Redesigning a minibinder against the PH domain of Rtt106

The target was the PH domain of Rtt106, a histone chaperone from Saccharomyces cerevisiae. Its site was a patch of strands and loops, which the 87-residue binder met mainly through its first helix and first strand.

Target sequence: INSFHLQCHRGTKEGTLYFLPDHIIFGFKKPILLFDASDIESITYSSITRLTFNASLVTKDGEKYEFSMIDQTEYAKIDDYVKRK

Starting binder: QDLEDLTELQRRIARVAVITFLLGRELEPDPPSELYFEKHNGATFYAKIEEDGDNIKLSIDYTDKKGNKEYWSVEAPSLEEILSYVQ

Computed backbone of the complex, before any changes:
Amino acid sequence: INSFHLQCHRGTKEGTLYFLPDHIIFGFKKPILLFDASDIESITYSSITRLTFNASLVTKDGEKYEFSMIDQTEYAKIDDYVKRK
Amino acid sequence: QDLEDLTELQRRIARVAVITFLLGRELEPDPPSELYFEKHNGATFYAKIEEDGDNIKLSIDYTDKKGNKEYWSVEAPSLEEILSYVQ
């Protein structure tokens, strides 16, 4: 499976973001949050420190999701995924 | 239900469910056999796999954003075979 994953938080929930060719999921704790890649308007970054940053996912229908505490070592993988989409 | 008769929506659900089960097998020491998904638009689905003789059975309980429910299942020798039909 062509994918990568990373640890992060969504609010107080700790979990794993999985970046798949056609989907992004946050899981495996129930419920698994699912995004079709085609429904994503943008992924942008904020709250950048030496160690971590946040990623903000906005859907085409206007919903916004914030994922926090992402290790800086993951930035290049996310950015490559976003630029390929 | 037969794999070749799946609707486009059913194919999309099966694809993401199978990929997620396969990821669980690769990444988790105790891979799940049941998954519960919630889409950003409010739709949800519950996915279960179980062995049925030489086959596995994938069962889906789908609820759309309006609350309408649909239940269906497919059987195949493996998750990989299901994936080949729905990719």

Every structure and effect on binding described here came from computation, not experiment. Changes were always made to the binder's working design, the best so far.

1. E28G and N41E altered binder loop residues that grazed the target's Tyr18 and Asp61, respectively. The bottom line was poorer predicted binding, and both were dropped. Gly28 made no lasting contact, while Glu41 sat near the target's Asp39, where like charges may have repelled.

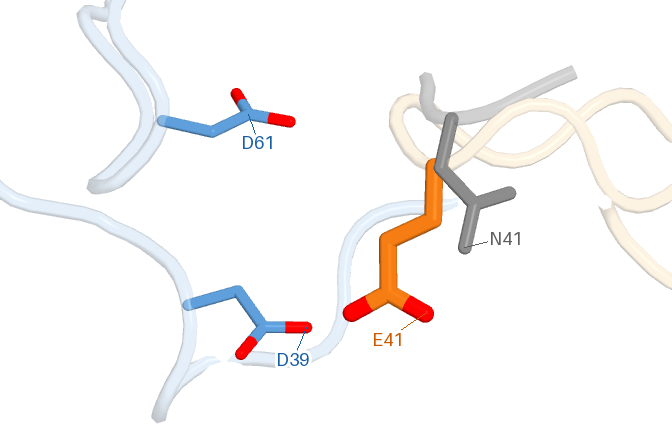
N41E near the target's Asp39 and Asp61, with the old side chain gray, the new one orange and target residues blue. Only one of the repeated predictions is pictured each time, with dashes for its possible hydrogen bonds; the text follows the consensus of the predictions, so the two can differ.

2. L27A replaced a helix leucine lying against the target's His5 and Tyr18. H40R replaced a loop histidine that touched the target's Phe35, Thr59 and Tyr65 and hydrogen-bonded to its Asp39. The pair yielded a binder predicted to grip far less firmly, and was discarded. It could not be placed reliably on the target, so contacts offered no explanation.

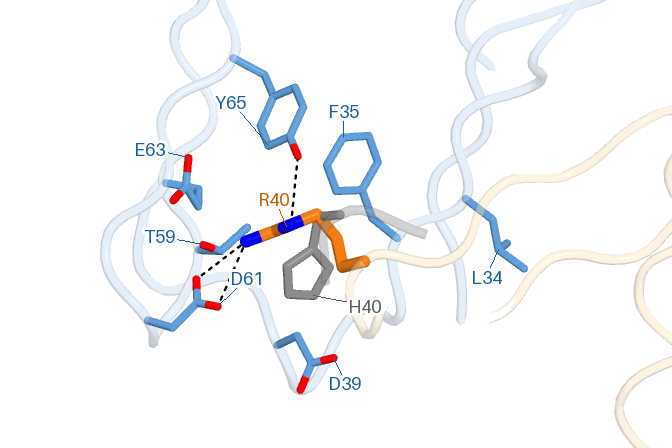
H40R with the target's Phe35, Asp39, Thr59, Tyr65 and neighbors.

3. G24K added a side chain where the first helix only brushed the target's Phe28. With it, the working design was outperformed in predicted binding, so the change was kept. Lys24 hydrogen-bonded to the backbone of Phe28, and the binder's Tyr36 gained a backbone bond to the target's Lys29. Securing this target loop apparently outweighed some lost packing on Phe28 and Tyr18.

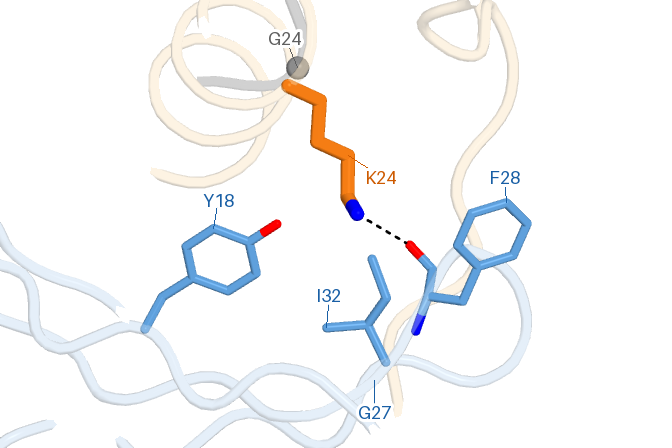
G24K with the target's Tyr18, Gly27, Phe28 and Ile32.

4. L27H changed the leucine against the target's His5, and H40P the histidine now bonded to its Asp39 and Asp61. Predicted affinity improved, and both were carried forward. His27 still met His5, and Lys24 also reached the backbone of the target's Gly27. Pro40 gave up the hydrogen bonds but stayed against the target's Phe35, Thr59 and Tyr65. Proline may have stiffened the loop, though neither change was tested alone.

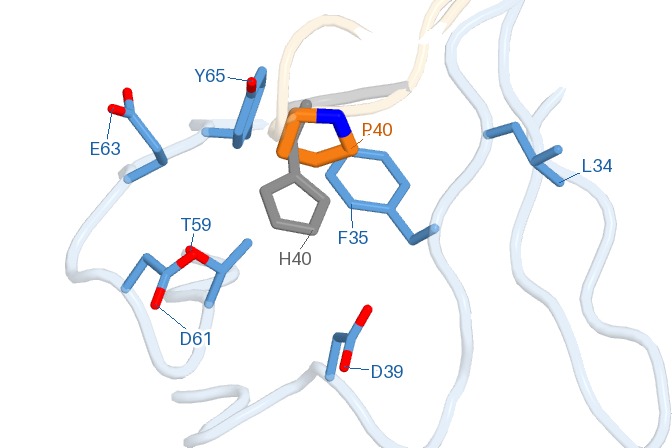
H40P with the target's Phe35, Asp39, Thr59, Asp61, Tyr65 and neighbors.

5. E34D shortened a strand residue that skimmed the target's Lys29, and P40Y replaced the proline against its Phe35, Thr59 and Tyr65. The variant performed far worse in the prediction and was set aside. Yet Asp34 formed salt bridges with the target's Lys29 and Lys30, and Tyr40 hydrogen-bonded to its Leu34 backbone and Asp39. Losing proline's rigidity and its contact with Tyr65 may have mattered more.

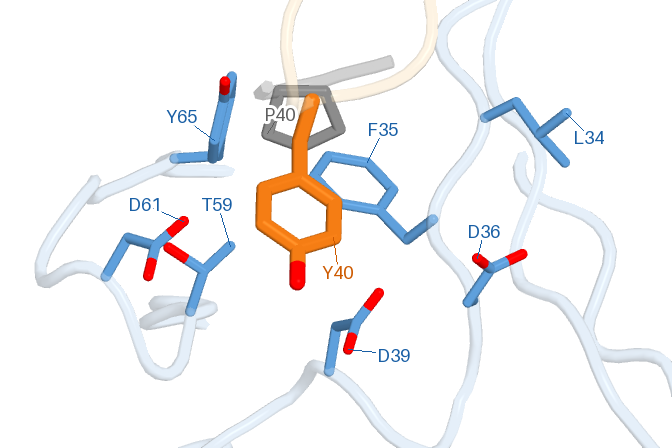
P40Y with the target's Leu34, Phe35, Asp39, Thr59, Tyr65 and neighbors.

6. Y36I and E38D altered strand residues that both touched the target's Pro31 and paired with its backbone, Tyr36 at Lys29 and Ile32, Glu38 at Ile32 and Leu34. Carrying them, the binder was impaired in modelled binding, so neither stayed. Asp38 preserved its contacts, but Ile36 lost Pro31 and the bond to Lys29, suggesting that tyrosine better supported the pairing.

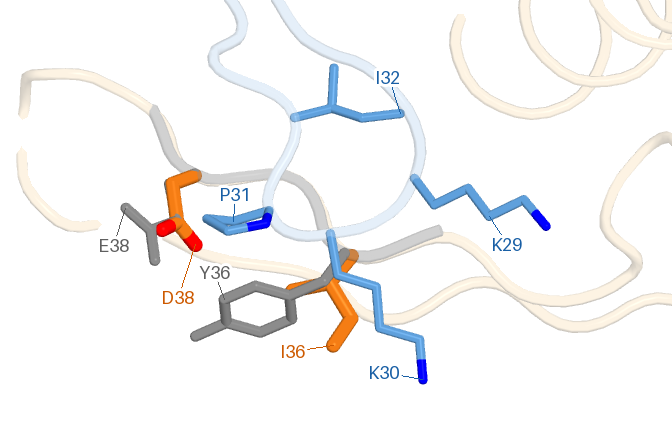
Y36I and E38D with the target's Lys29, Lys30, Pro31 and Ile32.

7. L35G removed a strand side chain resting on the target's Lys29 and Ile32. The result was poorer predicted binding, and leucine stayed. Gly35 hardly reached Ile32, and the helix contacts rearranged, with Lys24 losing the target's Gly27. Glycine offers no side chain to bury and favors strands poorly, and either could explain the loss.

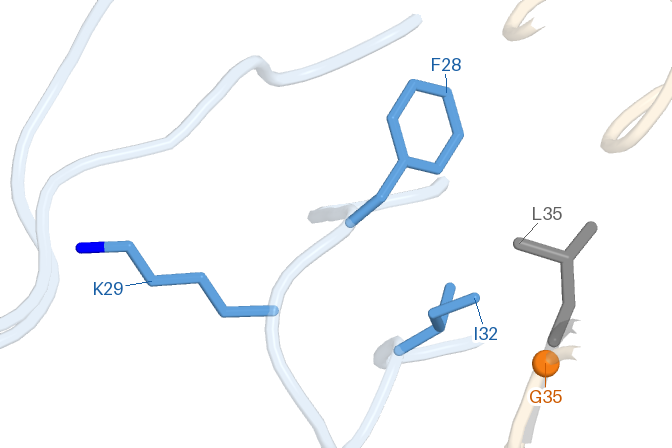
L35G with the target's Phe28, Lys29 and Ile32.

8. I19Y changed a helix residue touching the target's Ile1 and Leu20, and F37M a strand residue on its Ile32 and Leu34. They yielded a binder expected to hold less firmly, and were not kept. Tyr19 retained only Ile1, while Met37 kept its partners and added the target's Ile25. Lost contact with Leu20, or trading a rigid ring for a flexible chain, may have been responsible.

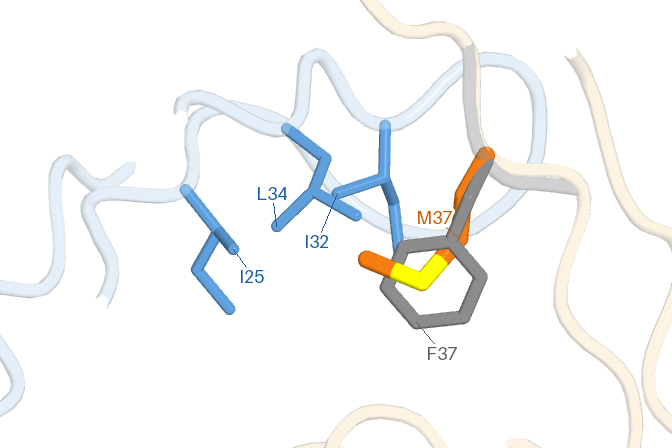
F37M with the target's Ile25, Ile32 and Leu34.

9. E34D returned, beside the target's Lys29, with L35Q at the leucine on its Lys29 and Ile32. The working design remained the better predicted binder and was retained. Asp34 formed a salt bridge with the target's Lys30, but Gln35 kept only Ile32. As with glycine, Lys24 lost the target's Gly27, hinting that leucine helped hold that loop in position.

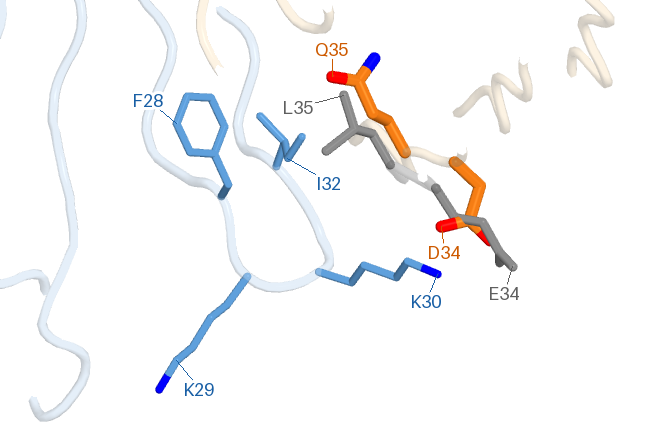
L35Q and E34D with the target's Phe28, Lys29, Lys30 and Ile32.

10. L35Q, at the same leucine, was combined with F45E, at a second-strand residue resting on the target's Leu34. Computed affinity worsened sharply, and both were rejected. Gln35 scarcely met Ile32, and Glu45 had no stable target contact. The steeper fall than in trial 9 suggested that a charge was a poor substitute for the ring covering Leu34, though F45E was never isolated.

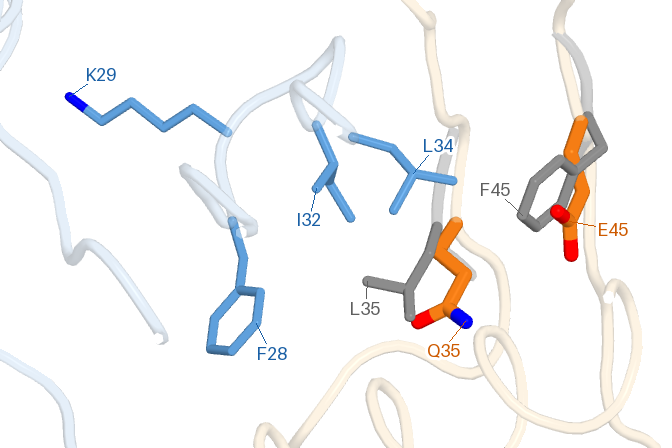
L35Q and F45E with the target's Phe28, Lys29, Ile32 and Leu34.

11. P32S changed a loop proline against the target's Lys29. K39R changed a strand lysine that lay on the target's Leu34 and formed a salt bridge with its Asp36. The variant performed worse in the model and was dropped. Arg39 reproduced the lysine's contacts, whereas Ser32 lost touch with the target and Leu35 slipped off Lys29, making the missing proline the likelier cause.

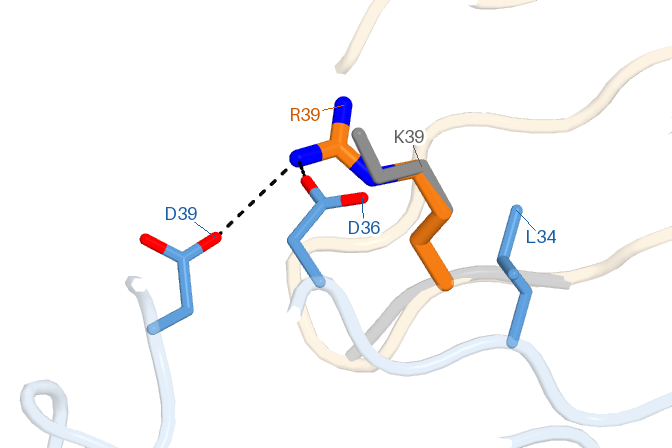
K39R with the target's Leu34, Asp36 and Asp39.

12. I19E and L22I altered helix residues that both touched the target's Ile1, with Ile19 also meeting its Leu20. Carrying them, the binder improved in predicted binding and became the working design. Both positions kept their partners, glutamate presumably through its nonpolar stem. The binder's Arg15 gained a salt bridge to the target's Asp22, and its Leu83 reached Ile1. A subtle repositioning may have helped, but credit could not be divided.

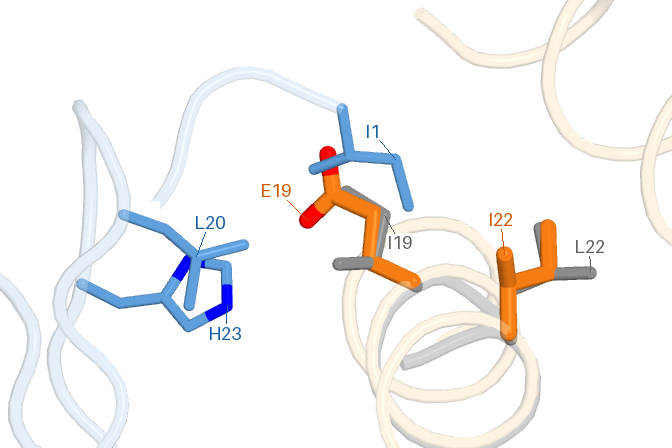
I19E and L22I with the target's Ile1, Leu20 and His23.

13. H27S shrank the residue on the target's His5, and L83V shortened the second-helix residue on its Ile1. The verdict was poorer predicted binding, so neither was adopted. Ser27 traded His5 for a hydrogen bond to the target's Tyr18, and Val83 no longer held Ile1. The smaller side chains probably gave up more than that bond repaid.

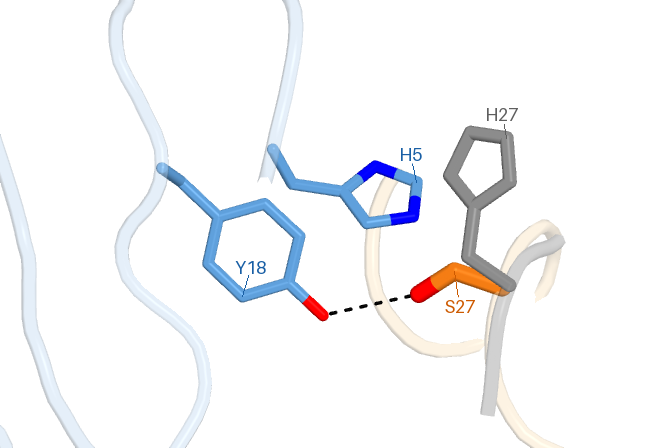
H27S with the target's His5 and Tyr18.

14. T20F enlarged a helix residue against the target's Ile25, and E80R reversed a second-helix charge with no lasting target contact. This gave a binder predicted to grip less firmly, and both were discarded. Phe20 added the target's Tyr18, and Arg80 grazed its Ile1. However, the binder's Glu19 lost Leu20 and its Leu23 lost Ile1 and Ser3, as though the ring had wedged the helix away.

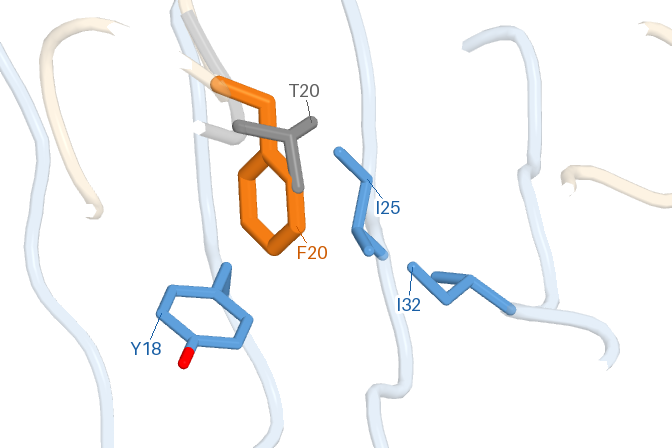
T20F with the target's Tyr18, Ile25 and Ile32.

15. K24Q replaced the lysine bonded to the backbone of the target's Gly27 and Phe28, and K65E changed a loop residue without steady target contact. The working design kept its lead in predicted binding and stood unchanged. Gln24 lost those bonds and only brushed the target's Ile32, while Glu65 remained unengaged. Together with trial 3, this pointed to the value of lysine's reach and charge.

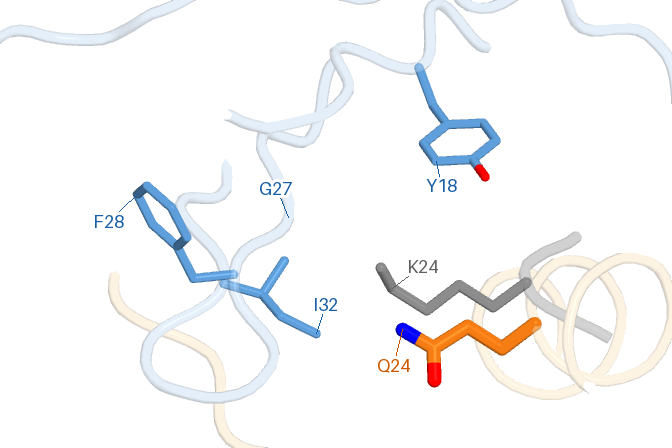
K24Q with the target's Tyr18, Gly27, Phe28 and Ile32.

16. L23R put a charge into a helix position nestled among the target's Ile1, Ser3, Tyr18 and Leu20. Predicted affinity worsened, and leucine was retained. Arg23 kept only Tyr18 and Leu20, while the binder's Glu19 and Ile22 both lost Ile1. The long, charged side chain probably fitted this largely nonpolar patch badly and displaced its neighbors.

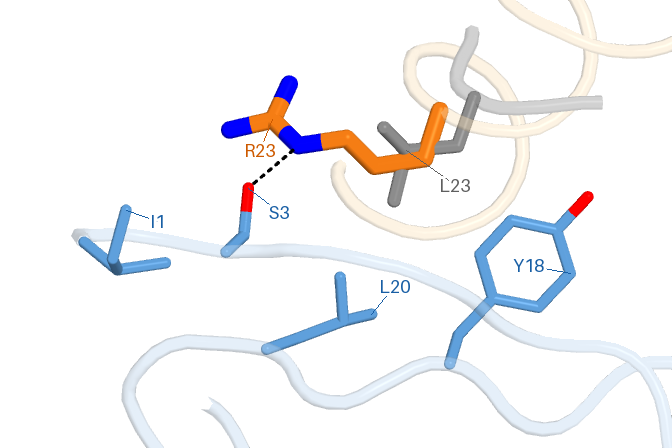
L23R with the target's Ile1, Ser3, Tyr18 and Leu20.

The best design overall came from trial 12 and carried I19E, L22I, G24K, L27H and H40P. It was predicted to bind far better than the starting binder, with a confidently modelled interface.

Final binder: QDLEDLTELQRRIARVAVETFILKREHEPDPPSELYFEKPNGATFYAKIEEDGDNIKLSIDYTDKKGNKEYWSVEAPSLEEILSYVQ

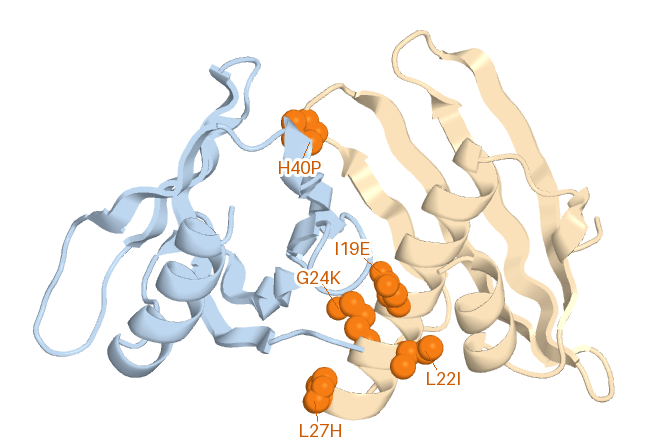
The final complex, with the target pale blue, the binder pale orange and side chains that differ from the start as orange spheres.

The predictions favored a binder whose strand paired with the target's backbone through Tyr36 and Glu38, with nonpolar Leu35, Phe37 and Phe45 covering the target's Ile32 and Leu34. On the helix, they favored leucine at 23 and a long, positive lysine at 24 to reach the backbone of the target's Gly27 and Phe28. Evidence from paired changes was less certain, but supported prolines at 32 and 40, a modest side chain at 20, and enough bulk at 27 and 83 to meet the target's His5 and Ile1. The predictions disfavored stripping the side chain from 35, placing arginine at 23 and, more tentatively, glutamate at 41 or 45 or large residues at 40. Extra salt bridges and hydrogen bonds often failed to make up for lost packing.